The starting design is an antibody Fv directed at a BolA family transcriptional regulator from Alphaproteobacteria.

Target sequence: MPVSYDQISELLTKNMPDAKWELIDMVGDNNHWSLTITSEHFKGKPRVMQHKMVNEALKTILGGDLHALKITTKTEG

Starting design: VH: EVQLQESGPSLVKPSQTLSLTCSVTGDSITDNYWSWIRKFPGNKLEYMGYISDEGDAHYHPSLKSRISITRDTSKNQYYLQLNSVTTEDTATYYCARIQFLYWGQGTSVTVSS VL: DIVLTQSPATLSVTPGDSVSLSCRASQSVDDKFHWYQQKSHESPRLLIKYVKHRASGIPSRFSGSGSGTDFTLSINSVETEDFGMYFCQQAKGTNPTFGGGTKLEIK

Here is the predicted structure of the unmutated complex.
């Protein structure tokens, strides 16, 4: 059931190697993760497409063991 | 970048209420969970509680009867109130963003007559 | 509450030595385990998050390991700026707790 920091971070490193990100389990329950992620590949894309790119990177765990993920995408920063 | 700054009195008399403010910049307080931690003389750290991204507060059971954590989203600030203080509440108080990844500078509070 | 027991309480070393700091939890904390450094008159600084992941800006001489209840912070070739207090912290659930600290001091 729990999704570990390593499971999420390994997928981001593998599938979005250019990205810089901060990942936090907001209350330590493996159910309320917050991800802030910056990528050059977000530039010029609408926010919904930026979120789709992140969802694709995490698709193997998204919707199953990863129940609540707050995603904040940035083009700079 | 995210920054947190504590403010409030450095001296409080016993039986009074300690009130502290945490001012947050670089992030919205509605986007994360925000906590208060204190460090006693002798280097003991104590987690006090947090306020969620939805504004719900959760407290350590040992403080539950006298602690309140609230926020003002328009000022991007959150607050600690600790009622009925004693000299045992003398500590450095820190605000911190969830999981303690970002800490304020700390504010020293002495409880003394 | 989950009790974290740090050992040793004080560790006296010469710069250049390699050291290990221990933290034992009274029950499993999963990967919700972090290490902090605190120097005199400073706020705690996150060193290692989620057992083994160095925080931004932390030198590679710091590393973390362990699982379940037993965790170790390793410092390879201690430098003079490394002296100070080290705290472990568990953040499983709504009641995080801290260890009592290990003081790293010059021999």
């Amino acid at each position: 059931m729990p999704v570990s920091y390593d499971q999420i971070s390994e997928l981001l490193t593998k599938n979005m190697p250019d990205a810089k990100w901060e990942l936090i389990d907001m209350v330590g329950d493996n159910n309320h993760w917050s991800l802030t992620i910056t990528s050059e590949h977000f530039k010029g894309k609408p926010r919904v497409m930026q979120h789709k790119m992140v969802n694709e990177a995490l698709k193997t765990i998204l919707g199953g063991d990863l129940h609540a993920l707050k995603i904040t995408t940035k083009t700079e920063g | 970048e995210v920054q947190l700054q504590e403010s409030g009195p450095s001296l409080v008399k016993p039986s009074q209420t300690l009130s502290l403010t945490c001012s947050v910049t670089g992030d919205s307080i509605t986007d994360n969970y925000w906590s208060w931690i204190r460090k006693f003389p002798g280097n003991k750290l104590e987690y006090m509680g947090y306020i969620s991204d939805e504004g719900d507060a959760h407290y350590h059971p040992s403080l539950k009867s006298r602690i309140s954590i609230t926020r003002d989203t328009s000022k991007n600030q959150y607050y600690l109130q600790l009622n009925s203080v004693t000299t045992e509440d003398t500590a450095t108080y820190y605000c911190a963003r969830i999981q303690f990844l970002y800490w304020g500078q700390g504010t020293s509070v002495t409880v003394s007559s | 509450d989950i009790v974290l027991t740090q050992s040793p309480a004080t560790l006296s070393v010469t710069p250049g030595d390699s050291v290990s700091l221990s933290c034992r939890a009274s029950q499993s904390v999963d990967d919700k385990f972090h290490w902090y450094q605190q120097k005199s008159h400073e706020s705690p600084r996150l060193l290692i998050k989620y057992v083994k992941h160095r925080a931004s800006g932390i030198p590679s001489r710091f590393s973390g390991s362990g699982s379940g209840t037993d965790f170790t912070l390793s410092i390879n070739s201690v430098e003079t700026e490394d002296f100070g207090m080290y705290f472990c912290q568990q953040a499983k659930g709504t009641n995080p707790t801290f260890g009592g600290g290990t003081k790293l001091e010059i021999k």

Binder residues are labelled VH or VL and numbered sequentially along each chain; unlabelled residues belong to the target. All structures and changes in binding are computed, and none is confirmed by measurement.

The Fv sits across the target's Glu22–Asp25 strand and the loop that follows. VH Arg97 forms a salt bridge with Glu22, VH Asp31 and VH Asp53 pair with Lys70, and VH Tyr33 covers Met26 and Val27. VL Lys32 pairs with Asp25, VL Tyr50 lies against Tyr5, Asp25 and Trp33, and VL Lys52 and VL His53 reach Asp6 on a helix.

## Trial 1: VH 99 and VL 31

With glycine in place of VH Gln99 (CDR-H3) and serine in place of VL Asp31 (CDR-L1), predicted binding is about the same. The glutamine rested on Ile24 and hydrogen-bonded to the Asp25 backbone, whereas glycine only grazes Ile24. The serine drops a hydrogen bond to the Tyr5 backbone, and the salt bridges from VH Asp31 and VL Lys32 also go. These losses leave the unchanged outcome unexplained. The starting design remains the current lead.

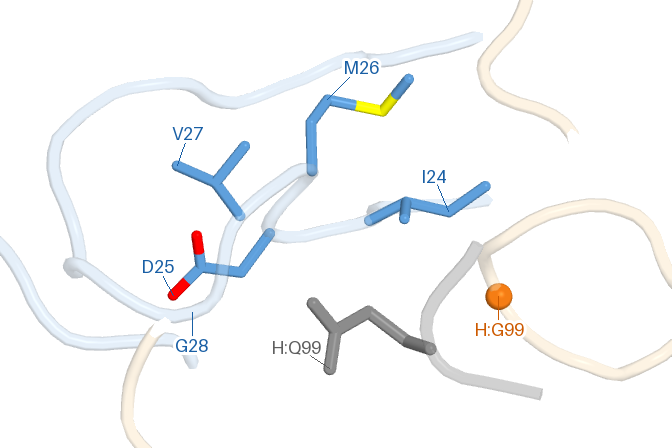
Glycine in place of VH Gln99 near target Ile24 and Asp25, with the old side chain gray, the new one orange and target residues blue. Here and below, any dashes link polar atoms that lie close in one sampled model; the discussion ignores those that don't recur across predictions.

## Trial 2: VH 97 and VL 50

Methionine in place of VH Arg97 (CDR-H3), with serine in place of VL Tyr50 (CDR-L2), is predicted to weaken binding greatly. The Fv cannot be placed reliably, so its new contacts are unknown. Methionine lacks the charge that paired with Glu22, and serine is too small to span Tyr5, Asp25 and Trp33. Either loss could be responsible, and neither replacement is kept.

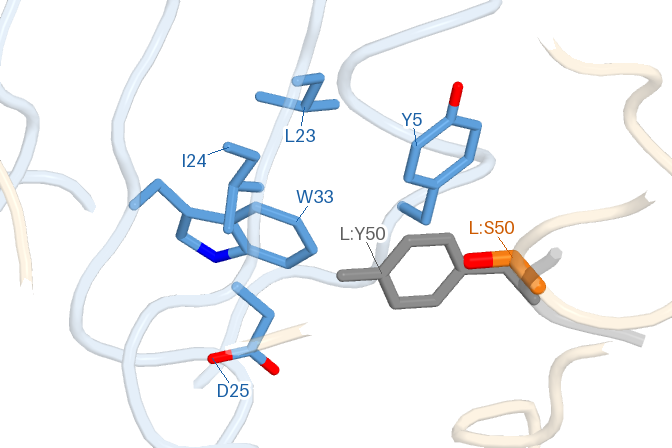
Serine in place of VL Tyr50, with target Tyr5, Asp25 and Trp33.

## Trial 3: VH 33 and VH 97

A variant with lysine in place of VH Tyr33 (CDR-H1) and isoleucine in place of VH Arg97 underperforms in silico and is set aside. Its placement is again uncertain. Isoleucine cannot form the Glu22 salt bridge, and lysine puts a charge where a ring covered nonpolar Met26 and Val27. Both variants lacking the arginine fare poorly, which suggests that it matters without isolating it.

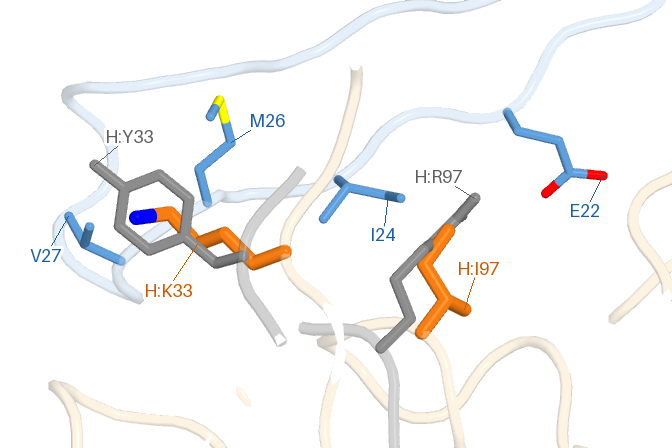
Lysine in place of VH Tyr33 and isoleucine in place of VH Arg97, with target Glu22, Met26 and Val27.

## Trial 4: VH 99 and VL 32

The modelled interface improves with glycine in place of VH Gln99 and asparagine in place of VL Lys32 (CDR-L1). The lysine paired with Asp25, lay against Gly28 and hydrogen-bonded to Asn30, while asparagine only brushes the first two. The glycine again gives up its predecessor's hold on the strand, so contacts do not explain the gain. Because the glycine brought no gain in trial 1, the asparagine may be the useful change, though that trial also altered VL 31. Both replacements enter the current lead.

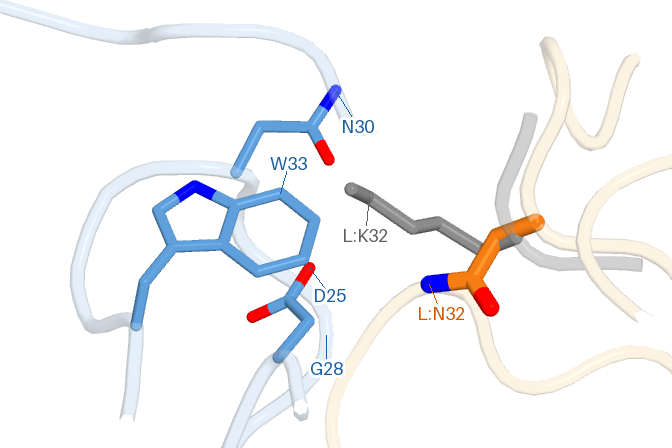
Asparagine in place of VL Lys32, with target Asp25, Gly28 and Asn30.

## Trial 5: VH 33 and VL 52

Histidine in place of VH Tyr33 and glycine in place of VL Lys52 (CDR-L2) leave expected affinity level. Histidine keeps a ring against Met26 and adds a hydrogen bond to its backbone, and VH Ile98 gains contact with Ile24 and Met26. Glycine forfeits the Asp6 salt bridge. Gains and losses may cancel, and the current lead stands.

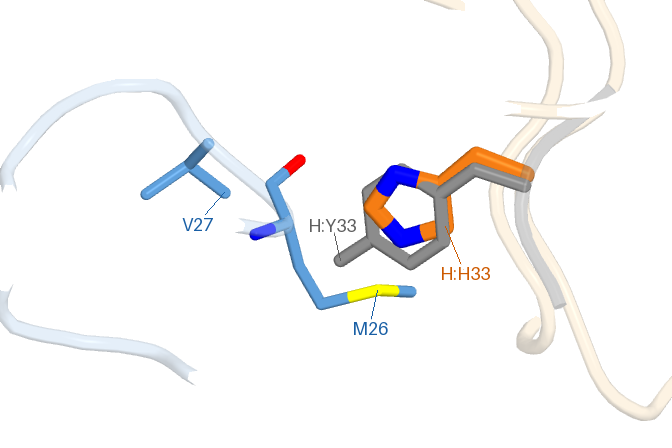
Histidine in place of VH Tyr33, with target Met26 and Val27.

## Trial 6: VL 32 and VL 51

Tyrosine in place of VL Asn32, together with isoleucine in place of VL Val51 (CDR-L2), is expected to reduce affinity sharply. Yet tyrosine touches much more than asparagine did, lying along Asp25, Gly28 and Asn30 and hydrogen-bonding to Asp25 and Asn30. VL 51 stays clear of the target in both forms. The contacts do not account for the decline, though a bulky ring may fit this loop poorly. The pair is dropped.

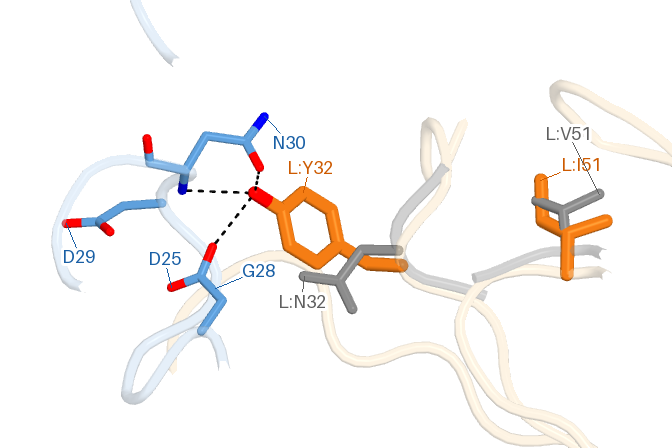
Tyrosine in place of VL Asn32 and isoleucine in place of VL Val51, with target Asp25, Gly28 and Asn30.

## Trial 7: VH 32 and VL 96

With methionine in place of VH Asn32 (CDR-H1) and serine in place of VL Pro96 (CDR-L3), the design outperforms the current lead in silico. The asparagine made no lasting contact, but the longer, flexible methionine reaches Ile24, Met26 and Ser34, a largely nonpolar patch that suits it. VL 96 never engages the target, although VL Asn32 now hydrogen-bonds to Asp25 and VL Asp31 to Asn30. Methionine offers the more direct explanation, but an indirect effect of serine is possible. Both are carried forward.

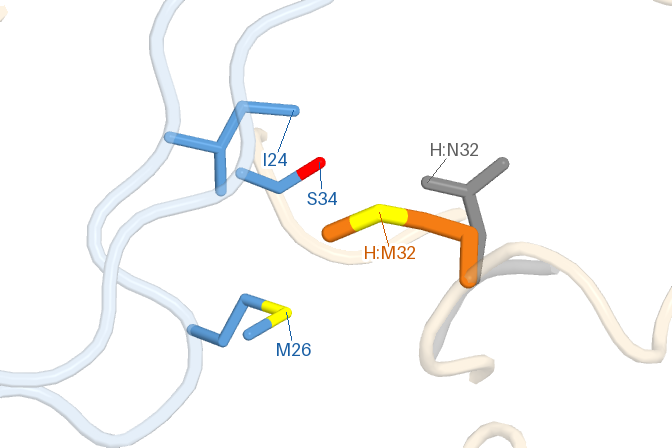
Methionine in place of VH Asn32, with target Ile24, Met26 and Ser34.

## Trial 8: VH 101 and VL 94

Predicted binding hardly moves with alanine in place of VH Leu101 (CDR-H3) and proline in place of VL Thr94 (CDR-L3). Before and after, the first position just skims Glu22 and the second Val27. Both seem too peripheral to matter much, and the current lead is retained.

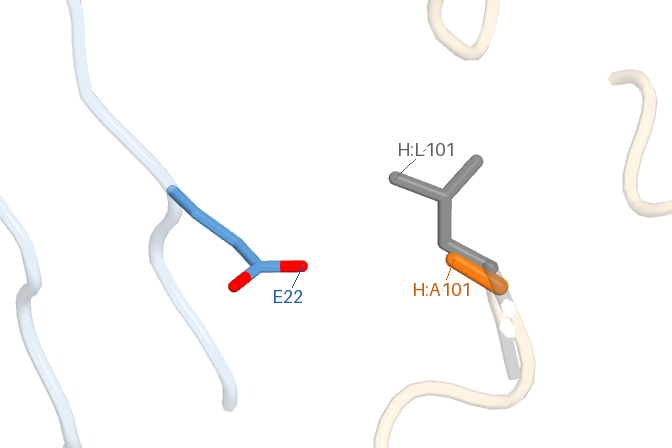
Alanine in place of VH Leu101, with target Glu22.

## Trial 9: VH 54 and VL 30

Aspartate in place of VH Glu54 (CDR-H2) and serine in place of VL Asp30 (CDR-L1) make no clear difference in silico. Neither acid at VH 54 holds the target, and the serine lightly meets Gly28 as well as Asn30, which the aspartate already skirted. VL Asn32 settles against Asp25 while VH Met32 leaves Ser34. These small shifts appear to balance, and the pair is not adopted.

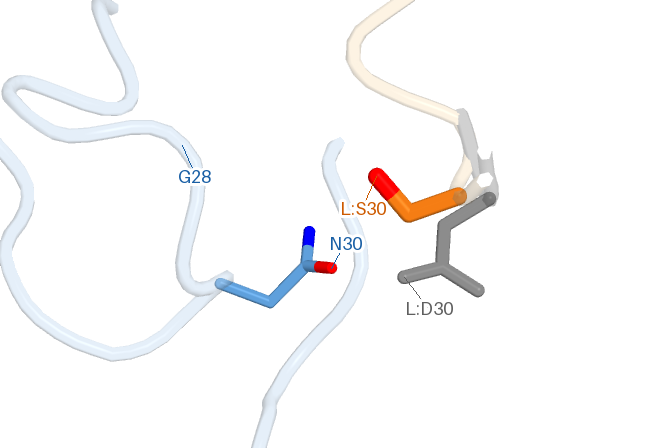
Serine in place of VL Asp30, with target Gly28 and Asn30.

## Trial 10: VH 33 and VH 98

Phenylalanine in place of VH Tyr33, combined with histidine in place of VH Ile98 (CDR-H3), is predicted to strengthen binding. Phenylalanine keeps the ring on Met26 but lets go of Val27. Histidine lies against Met26 as isoleucine did and also hydrogen-bonds to its backbone, which an aliphatic side chain cannot do. That bond plausibly helps, although the two replacements are not separated. The gain comes despite VL Asp31 now sitting near the like-charged Asp25. This becomes the current lead.

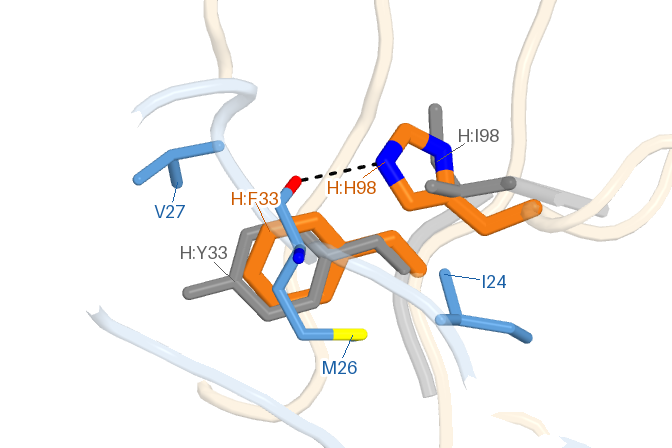
Phenylalanine in place of VH Tyr33 and histidine in place of VH Ile98, with target Ile24, Met26 and Val27.

## Trial 11: VH 32 and VL 32

Given arginine in place of VH Met32 and leucine in place of VL Asn32, the modelled interface deteriorates severely. Arginine abandons Ile24 and Met26 for a hydrogen bond to Thr36. Leucine presses against Asp25, Gly28 and Asn30 but cannot keep asparagine's hydrogen bond to Asp25. A charge at a nonpolar patch and a hydrocarbon at a polar one are both likely mismatches. Neither is retained.

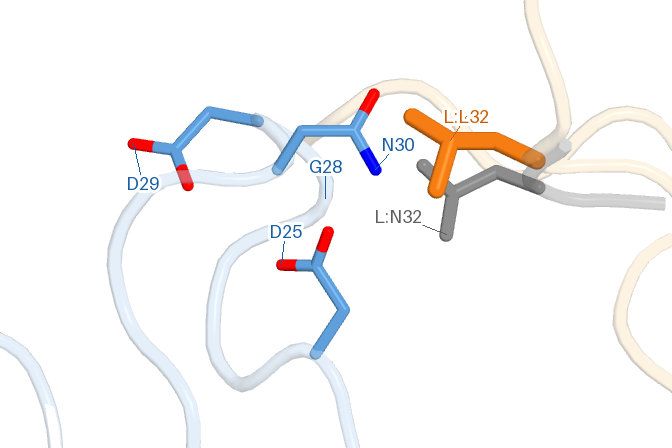
Leucine in place of VL Asn32, with target Asp25, Gly28 and Asn30.

## Trial 12: VH 33 and VL 92

Leucine in place of VH Phe33 and serine in place of VL Lys92 (CDR-L3) underperform by a wide margin in silico. Leucine still meets Met26, and VL 92 still only grazes Gly28, so the contacts offer no explanation. A flat ring may cover methionine better than a branched chain, or the lysine's charge may help near this acidic loop. The current lead is unchanged.

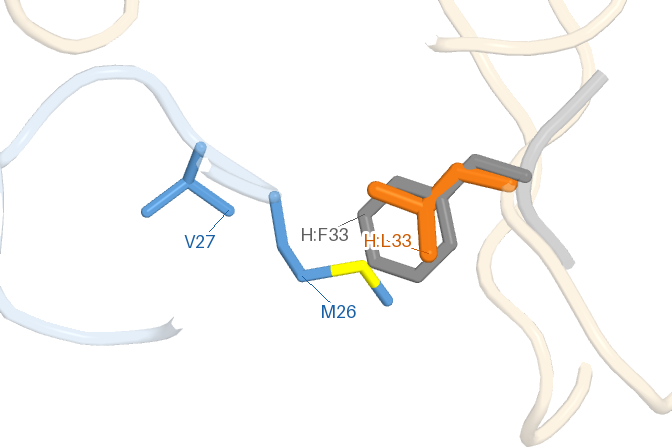
Leucine in place of VH Phe33, with target Met26 and Val27.

## Trial 13: VH 98 and VL 30

A large drop in affinity is expected from aspartate in place of VH His98 and glycine in place of VL Asp30. The new aspartate loses both the packing and the hydrogen bond at Met26, retaining only a faint touch on Ile24. Glycine removes a marginal contact with Asn30. VH Phe100 moves onto Glu22 and Ile24, while VL Tyr50 loses Trp33. A short acid probably suits this nonpolar spot on an acidic strand poorly, though glycine could also loosen CDR-L1. Both are discarded.

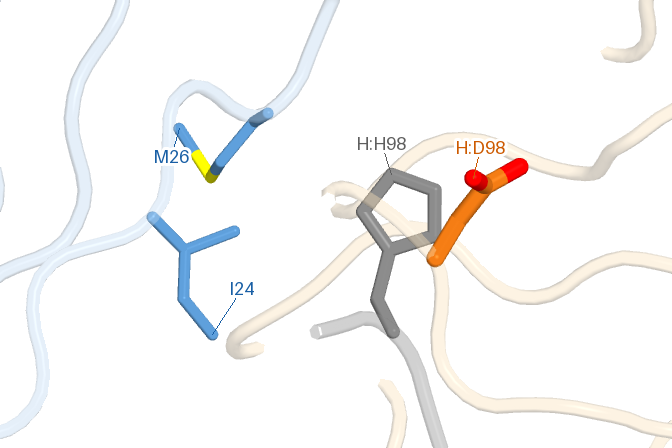
Aspartate in place of VH His98, with target Ile24 and Met26.

## Trial 14: VL 32 and VL 50

With isoleucine in place of VL Asn32 and aspartate in place of VL Tyr50, the modelled interface deteriorates markedly. No dependable binding position emerges. Isoleucine cannot hydrogen-bond to Asp25, and aspartate would swap the ring against Tyr5 and Trp33 for a negative charge beside Asp25. As in trial 2, loss of this tyrosine accompanies an uncertain placement. The current lead stays.

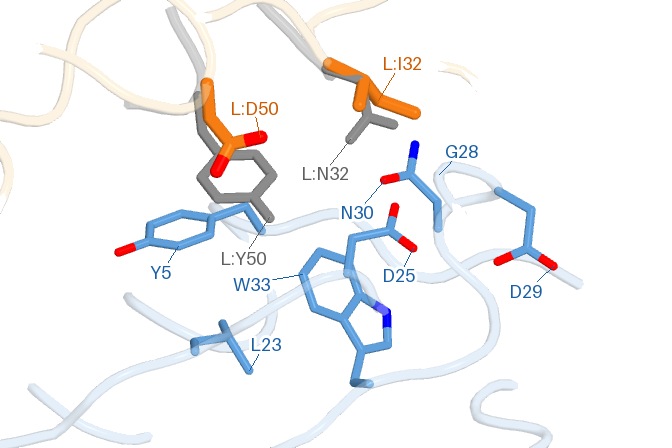
Isoleucine in place of VL Asn32 and aspartate in place of VL Tyr50, with target Tyr5, Asp25, Asn30 and Trp33.

## Trial 15: VL 31 and VL 32

Histidine in place of VL Asp31 and tyrosine in place of VL Asn32 are predicted to weaken binding substantially. Histidine removes the like-charge pairing with Asp25 and keeps a bond to Asn30, but trades the hydrogen bond to the Tyr5 backbone for contact with Ser4. Tyrosine spreads over Gly28, Asp29 and Asn30, bonding to Asn30 instead of Asp25. Taken with trial 6, this suggests that the ring's extra contacts do not make up for its bulk. Neither replacement is kept.

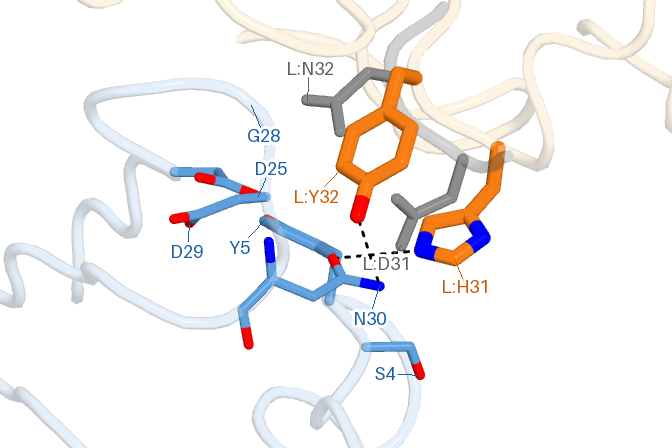
Histidine in place of VL Asp31 and tyrosine in place of VL Asn32, with target Ser4, Tyr5, Asp25 and Asn30.

## The resulting design

The best design overall comes from trial 10 and carries VH Met32, VH Phe33, VH His98, VH Gly99, VL Asn32 and VL Ser96. It far outperforms the starting design in silico, and its interface is predicted with confidence.

Final design: VH: EVQLQESGPSLVKPSQTLSLTCSVTGDSITDMFWSWIRKFPGNKLEYMGYISDEGDAHYHPSLKSRISITRDTSKNQYYLQLNSVTTEDTATYYCARHGFLYWGQGTSVTVSS VL: DIVLTQSPATLSVTPGDSVSLSCRASQSVDDNFHWYQQKSHESPRLLIKYVKHRASGIPSRFSGSGSGTDFTLSINSVETEDFGMYFCQQAKGTNSTFGGGTKLEIK

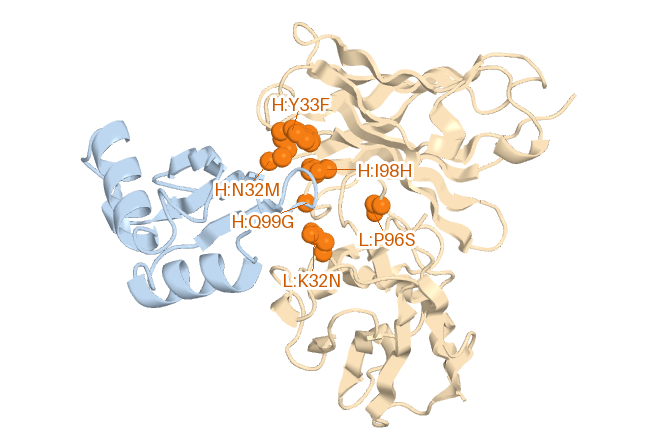
The whole final complex, with the target pale blue, the binder pale orange and side chains that differ from the start as orange spheres.

Every trial pairs two replacements, so preferences at single positions are inferences. Around Ile24 and Met26, the predictions favor a flexible nonpolar side chain at VH 32, an aromatic ring at VH 33, and a residue at VH 98 that can both pack and hydrogen-bond to the backbone. Around Asp25 and its loop, they favor a small polar residue at VL 32 and tyrosine at VL 50, which also reaches Tyr5 and Trp33.

They also favor keeping VH Arg97 opposite Glu22. VH Asp53 at Lys70, VL His53 at Asp6 and the VL Gly93 backbone at Gly28 persist but are untested, while the VL Lys52 salt bridge may be exchangeable. The changes to avoid, on these predictions, are charged side chains around Met26, large or hydrophobic ones at VL 32, and loss of the ring at VH 33 or VL 50.